# Fitting a minibinder to a DUF2141 protein

A phenylalanine on a strand, in the company of two methionines, marks the binding site on this target, a DUF2141 domain-containing protein from Bacteroidota. The binder is a helical chain of 65 residues.

Target: MKTITTIIALLLFVNFTQAQETNTGKTITVKINNIANNNGQILVSLNNEATFMKGKGIQNLKSTIENGSVILTFKNVEPGIYAIIAFHDENSNNQMDFETNGIPKESYGASNNDMSFGPPQFNTAKFQVRDEDVALNIKL

Starting binder: MSIEELVELFLRAVEEGAPPDVVERVWRELDEEFRRAAELFDDVEIAILGFMIKWEYYEWRRRNQ

Structure prediction before any mutation:
Amino acid sequence: MKTITTIIALLLFVNFTQAQETNTGKTITVKINNIANNNGQILVSLNNEATFMKGKGIQNLKSTIENGSVILTFKNVEPGIYAIIAFHDENSNNQMDFETNGIPKESYGASNNDMSFGPPQFNTAKFQVRDEDVALNIKL
Amino acid sequence: MSIEELVELFLRAVEEGAPPDVVERVWRELDEEFRRAAELFDDVEIAILGFMIKWEYYEWRRRNQ
């Protein structure tokens, strides 16, 4: 009984300490205009260098589309270097559809709107969060 | 095997240059799990993970035609 009580108390202490470290709370507002149609949903992924194009982001959001545009807001973002990927999931199947030749069928974009051929690159898409909220436009 | 374990296995197999038939086998299992999860859950994190891993698979397939 003593060992279990000690482990529970330690776990609670660690969780409390972590919560105190996350509070500087900047926002990143992402606006996407001129979306091809209002079908389905937009998915956006906030990443750092470790997560970019390797899985889910550190924060992930989705929204329906109104009049060819969306606005999404990542909250509680610590100062650092990030990149954003956005996708148009036109049929709301929560999957990316690909052409038989391996090209994505659905529109996507990344922060800084680099139109280079191939998958987005972190060094091209990266931006910094410092002392102020950030607003970005992403083109699909 | 969980989706996260299959993702790790798939990404490792690609990075380490596993034989193509091994990568394809892991991919088939992973793709089925994503399809099942997409039907059962409205989970943005699973959806984005699936997008990224499917993109990685097609990039790998393009290199290994």

That phenylalanine is target Phe87, and the binder's third helix lies across it. All structures and changes in binding here are computed, not measured.

Each round makes substitutions in the incumbent, the best design so far. Residues, or runs of them, belong to the binder unless marked "target".

## Round 1

Phe34 makes no steady contact, Glu45 salt-bridges target Lys56, and Ala47 touches target Asn94. Is predicted binding worse or better with F34L, E45N and A47S?

Prediction: Neither; about the same, so the starting design stays. Asn45 trades the salt bridge for a hydrogen bond to target Asn60, perhaps an even exchange, and Ser47 keeps alanine's contact.

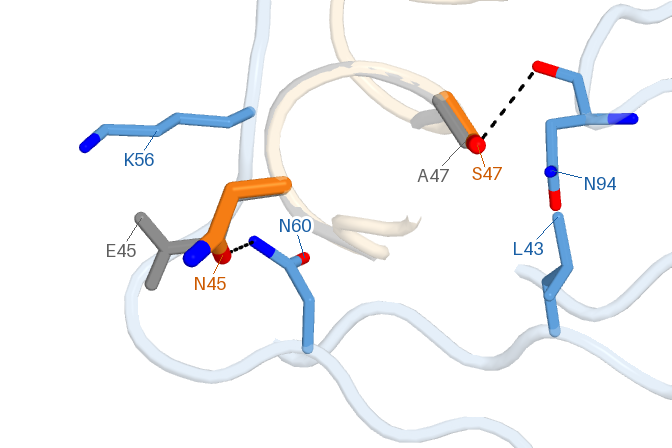
E45N and A47S near target Lys56, Asn60 and Asn94, with old side chains gray, new ones orange and target residues blue. Dashes in these pictures mark polar contacts in a single prediction; the text counts only contacts that most of the models share.

## Round 2

Glu4, on the first helix, grazes target Lys56. Trp55 covers a hydrophobic patch including target Met53, Phe87, Phe98 and Tyr108, and Glu59 touches target Pro119. Do E4D, W55M and E59D compromise predicted binding?

Prediction: No, they improve it, and this becomes the incumbent. Asp4 salt-bridges target Lys56, and Asp59 keeps the proline contact. Met55 gives up target Phe98 and Pro104 but reaches target Met96; a flexible chain may fit here more easily than a rigid ring.

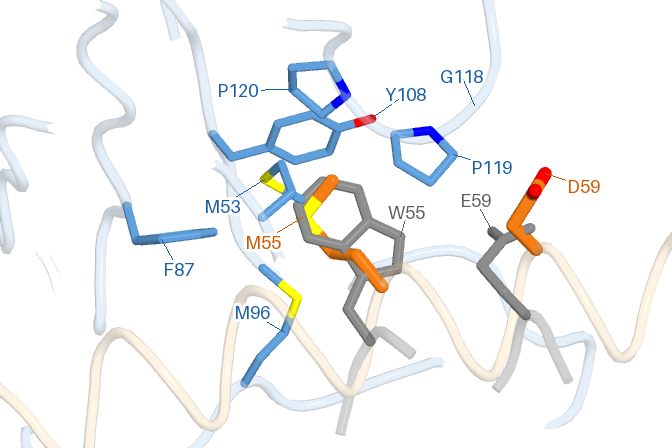
W55M and E59D near target Met53, Phe87, Met96, Tyr108 and Pro119.

## Round 3

Phe41, in a loop, grazes target Asn94, Leu49 touches target Gly55, and Tyr58 rests on target Phe98 and Gly102. Are F41H, L49K and Y58D expected to be favourable or unfavourable for binding?

Prediction: Unfavourable. Asp58 loses both contacts, probably for want of a ring, and Lys49 meets target Lys56, where like charges may repel.

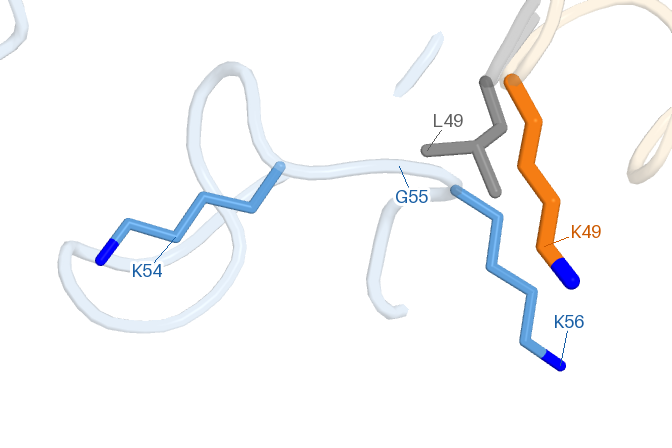
L49K beside target Lys54, Gly55 and Lys56.

## Round 4

Glu8 has no steady target partner, and Glu56 touches target Pro119. Which way do E8A and E56Q shift predicted affinity?

Prediction: Upward, and both are carried forward in a new incumbent. Gln56 hydrogen-bonds to the backbone of target Met53. An amide can donate a hydrogen bond where a carboxylate cannot, which may help, though E8A could also contribute.

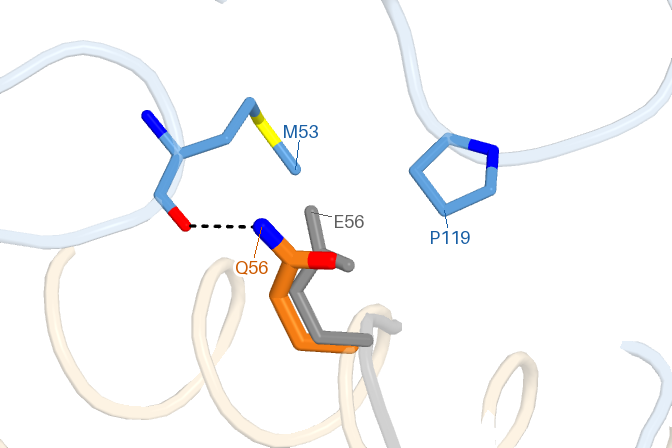
E56Q with target Met53 and Pro119.

## Round 5

Asp4 pairs with target Lys56, Met52 nestles against target Met53, Ile85 and Phe87, and Lys54 hydrogen-bonds to the backbone of target Met96. In what direction, if any, would D4Y, M52N and K54V move modelled binding?

Prediction: Far downward. The salt bridge and the lysine's hydrogen bond disappear. Asn52 bonds to the backbone of target Gly55 but leaves target Ile85 and Phe87, probably a poor trade.

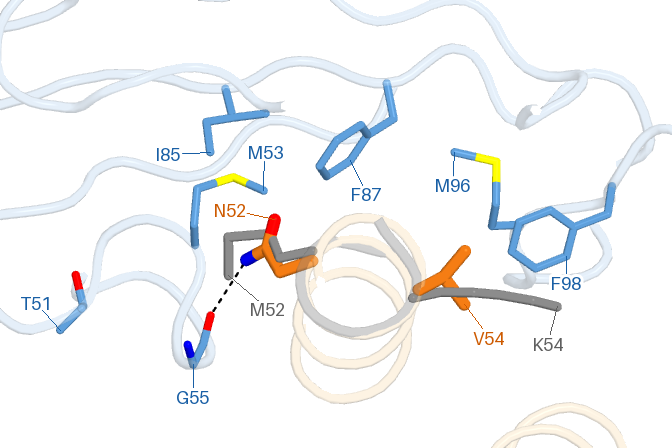
M52N and K54V near target Gly55, Ile85, Phe87 and Met96.

## Round 6

Asp42, in a loop, salt-bridges target Lys62. Phe51 sits among target Leu43, Phe87, Asp89 and Asn94 through Met96, and Lys54 holds its backbone bond. Is predicted binding worse or better with D42N, F51V and K54L?

Prediction: Much worse. Val51 reaches only target Phe87 and Met96, likely underfilling the pocket, while Asn42 loses the salt bridge and Leu54 the hydrogen bond.

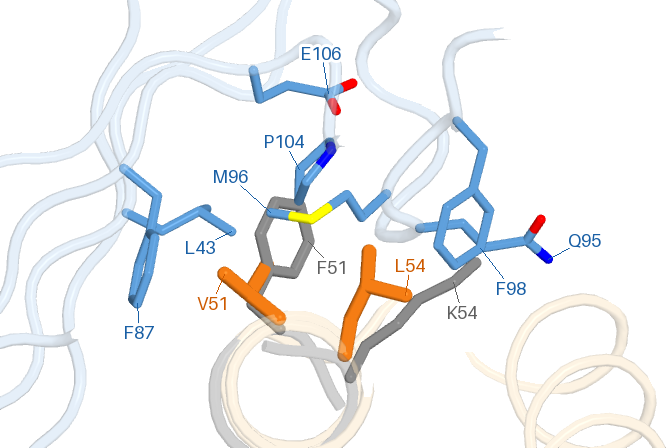
F51V and K54L near target Leu43, Phe87, Met96 and Phe98.

## Round 7

Leu11 and Ile53 touch target Lys54, while Ile48 lies on the strands at target Leu43, Val44, Ser45 and Asn60. Do L11F, I48E and I53S compromise predicted binding?

Prediction: Yes, severely. Phe11 keeps its contact, Ser53 loses it, and Glu48 retains only target Leu43 and Asn60. Partly burying a charge beside leucine is probably costly.

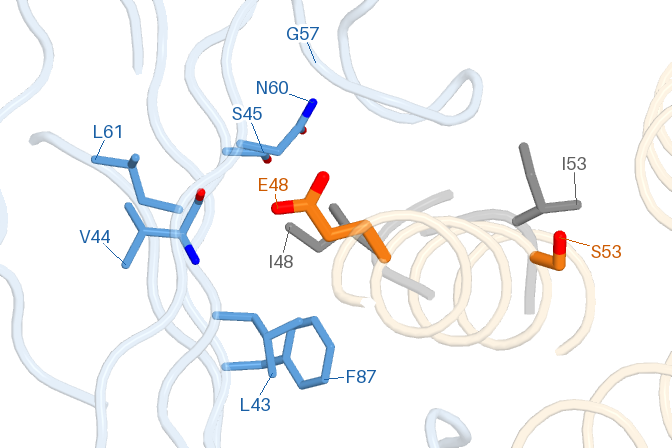
I48E and I53S with target Leu43, Val44, Ser45 and Asn60.

## Round 8

Met52 occupies its hydrophobic niche, Tyr58 covers target Phe98 and Gly102, and Arg61 skims target Thr100 and Gly102. Are M52R, Y58N and R61K expected to be favourable or unfavourable?

Prediction: Strongly unfavourable. Arg52 hydrogen-bonds to target Asn47 and nearby backbone but leaves target Ile85, and Asn58 loses target Gly102. The new bonds may not repay stripping water from arginine.

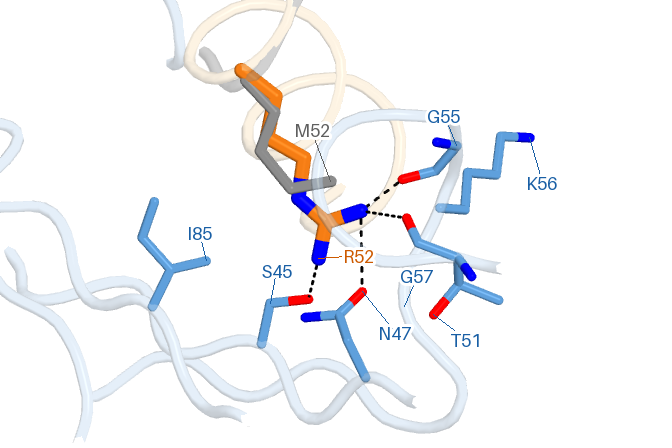
M52R among target Asn47, Thr51, Gly55 and Ile85.

## Round 9

Leu11 touches target Lys54, Phe41 grazes target Asn94, and Leu49 lies against target Gly55 and Lys56. Which way do L11Y, F41L and L49Y shift predicted affinity?

Prediction: Sharply downward. Tyr11 gains a hydrogen bond to the backbone of target Met53, but neither Tyr49 nor Asp4 holds target Lys56. The larger rings may crowd this target loop.

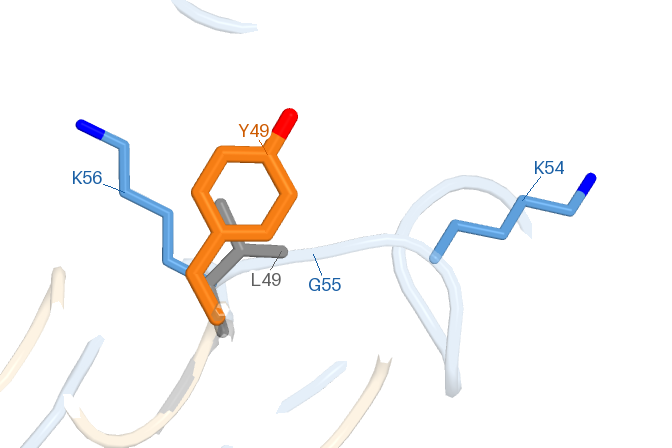
L49Y beside target Lys54, Gly55 and Lys56.

## Round 10

Asp4 salt-bridges target Lys56, Met52 meets target Met53, Ile85 and Phe87, and Arg62 leans on target Phe117. In what direction, if any, would D4W, M52L and R62L move modelled binding?

Prediction: Far downward. Trp4 and Leu62 make no steady contact, whereas Leu52 keeps methionine's partners. The loss may come from the interface's edges, leucine's branched shape, or both.

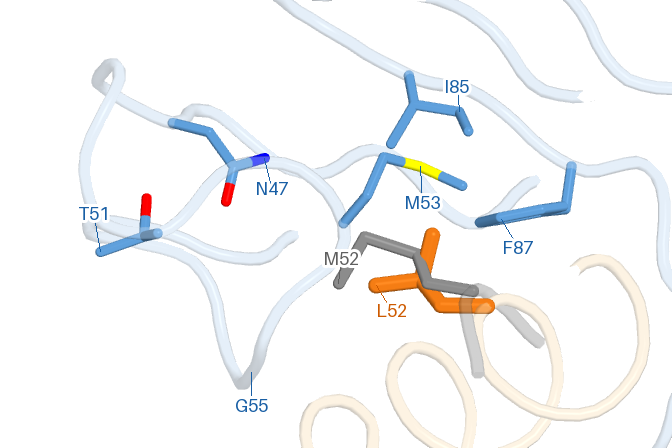
M52L against target Met53, Ile85 and Phe87.

## Round 11

Val44 touches target Asn60 and Lys62, and Phe51 fills the pocket by target Phe87. Is predicted binding worse or better with V44F and F51I?

Prediction: Worse. Phe44 adds target Leu61, but Ile51 loses target Leu43, Asp89 and Asn94. Like valine, isoleucine seems too small to replace the ring.

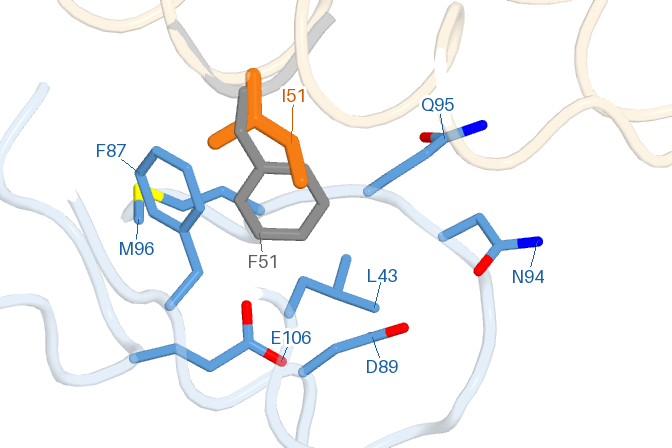
F51I among target Leu43, Phe87, Asp89 and Asn94.

## Round 12

Met55 contacts target Met53, Phe87, Met96 and Tyr108, and Asp59 touches target Pro119. Do M55W and D59E, which restore the starting residues, compromise predicted binding?

Prediction: Yes. Trp55 spreads more widely but loses target Met96, and Asp4 and Leu11 lose their contacts. Its bulk may nudge the binder out of position, though the two substitutions are not tested apart.

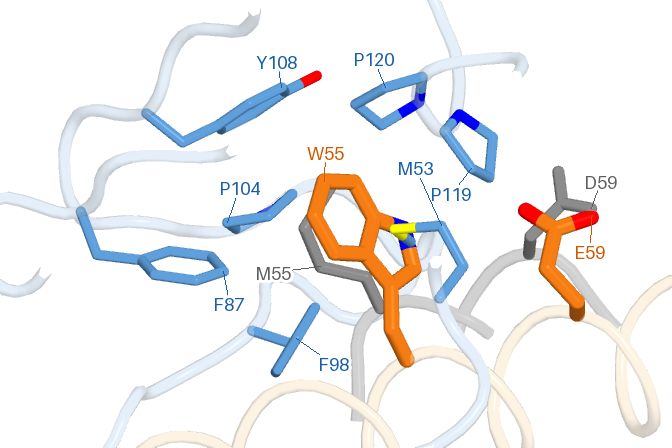
M55W and D59E near target Phe87, Phe98, Tyr108 and Pro119.

## Round 13

Met52 sits in its niche, and Gln56 bonds to the backbone of target Met53. Are M52R and Q56Y expected to be favourable or unfavourable?

Prediction: Very unfavourable. Arg52 abandons the niche for target Phe52, bonding to its backbone, and Tyr56 loses glutamine's hydrogen bond. The niche appears ill suited to a charge.

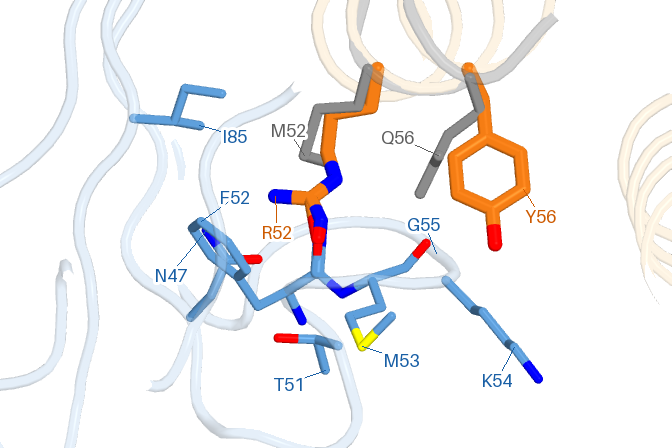
M52R and Q56Y near target Phe52, Met53 and Ile85.

## Round 14

Arg35, on the second helix, rests on target Gln95, and Arg61 skims target Thr100 and Gly102. Which way do R35N and R61Q shift predicted affinity?

Prediction: Steeply downward. Asn35 scarcely reaches its partner, Gln61 has none, and Asp4 loses its salt bridge. These modest changes do not readily explain so large a drop.

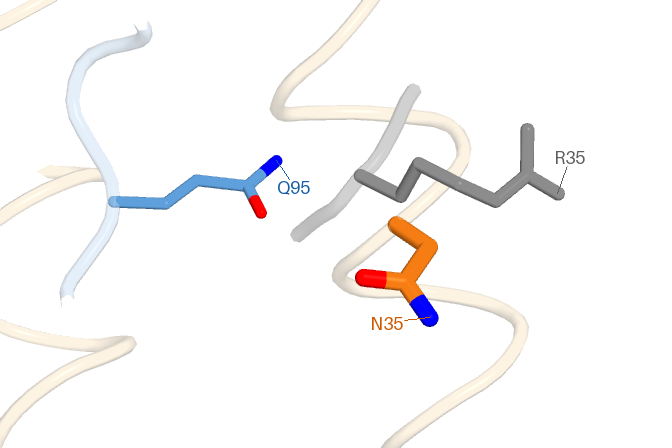
R35N beside target Gln95.

## Round 15

Glu45 salt-bridges target Lys56, Met52 reaches target Ile85 in its niche, and Arg61 only brushes the target. In what direction, if any, would E45Y, M52I and R61T move modelled binding?

Prediction: Far downward. Target Lys56 loses its salt bridges to binder positions 4 and 45, and Ile52 falls short of target Ile85. Both charge pairing and reach plausibly matter.

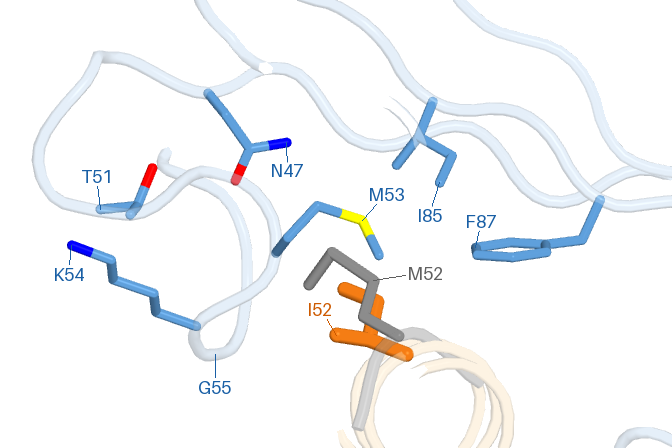
M52I near target Met53, Ile85 and Phe87.

## Round 16

Near the end of the third helix, Asp59 touches target Pro119 and Arg62 touches target Phe117. Is predicted binding worse or better with D59L and R62E?

Prediction: Much worse. Leu59 stays on the proline, but Glu62 has no steady partner. An aromatic face generally suits arginine better than a carboxylate, which may be part of the reason.

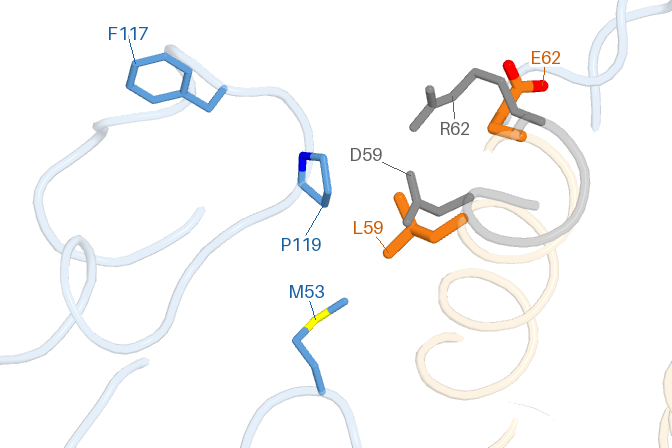
D59L and R62E with target Phe117 and Pro119.

## Round 17

Val44 touches target Asn60 and Lys62, Met55 lies on the hydrophobic patch, and Tyr58 covers target Phe98 and Gly102. Do V44E, M55Y and Y58F compromise predicted binding?

Prediction: Yes, greatly. Glu44 and Phe58 keep the old contacts. Tyr55 hydrogen-bonds to target Tyr108 but loses target Phe87 and Met96, again suggesting that a ring fits less well than methionine.

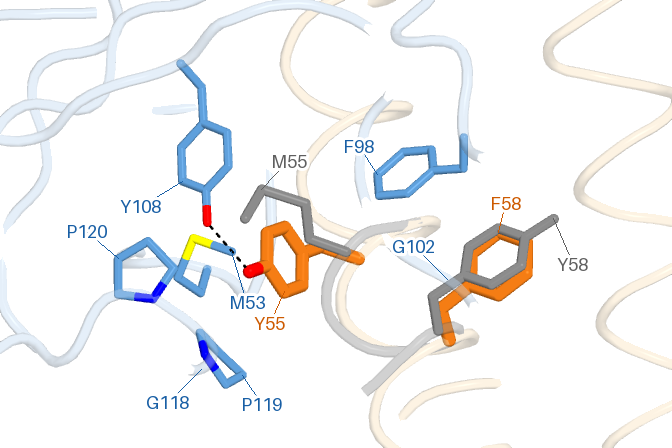
M55Y and Y58F near target Phe98, Gly102 and Tyr108.

## Round 18

Asp42 salt-bridges target Lys62 and hydrogen-bonds to target Asn94, while Tyr58 rests on target Phe98 and Gly102. Are D42S and Y58L expected to be favourable or unfavourable?

Prediction: Unfavourable. Ser42 makes neither polar link, and Leu58 merely grazes target Gly102. Both seem too short, and serine also lacks the charge.

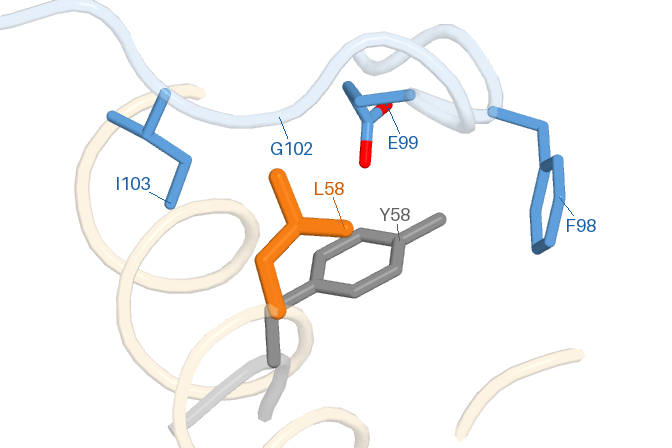
Y58L near target Phe98 and Gly102.

## Round 19

Val44 touches target Asn60 and Lys62, Ala47 meets target Asn94, and Met55 lies on its patch. Which way do V44Y, A47Y and M55L shift predicted affinity?

Prediction: Downward. Both tyrosines add contacts and hydrogen bonds, but Leu55 loses target Phe87 and Met96. Tyr47 reaches the very residues that surround Phe51 in the incumbent, so the rings may compete.

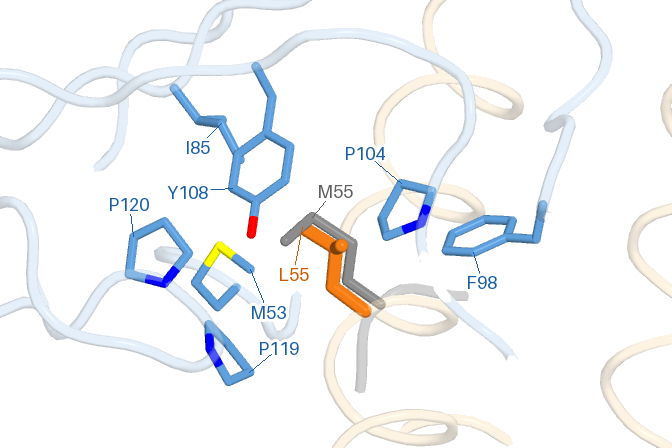
M55L near target Met53, Phe98, Pro104 and Tyr108.

## What does this target want from a binder?

The best design comes from round 4. It carries E4D, E8A, W55M, E56Q and E59D and is predicted to bind far better than the start.

Final binder: MSIDELVALFLRAVEEGAPPDVVERVWRELDEEFRRAAELFDDVEIAILGFMIKMQYYDWRRRNQ

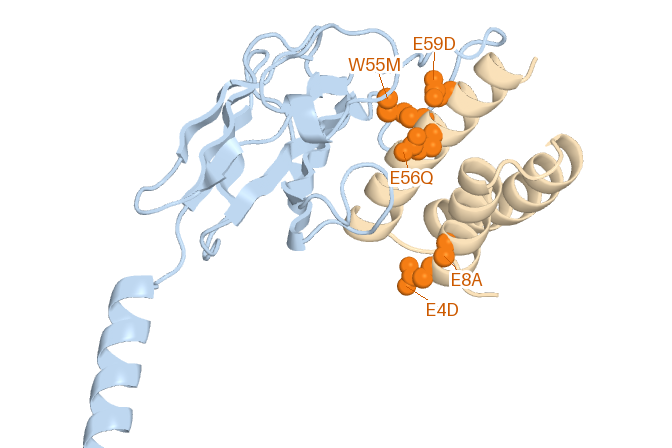
The final complex, with the target pale blue, the binder pale orange and side chains that differ from the start as orange spheres.

The predictions favour a hydrophobic face on the third helix: Ile48 on the target's strands, aromatic Phe51 and flexible Met52 and Met55 around target Phe87, and a ring at position 58 against target Phe98.

Around that core, they favour acidic residues at positions 4 and 45 for target Lys56 and at 42 for target Lys62, hydrogen-bond donors at 54 and 56 for the target's backbone, and arginine at 62 beside target Phe117. Since substitutions always come in groups, each preference is an inference.

Designs fare worse in the predictions when they put charge at 48 or 52, shrink the rings at 51 or 58, or swap either core methionine for a branched or bulky side chain. Extra contacts and hydrogen bonds do not appear to make up for disturbing this core.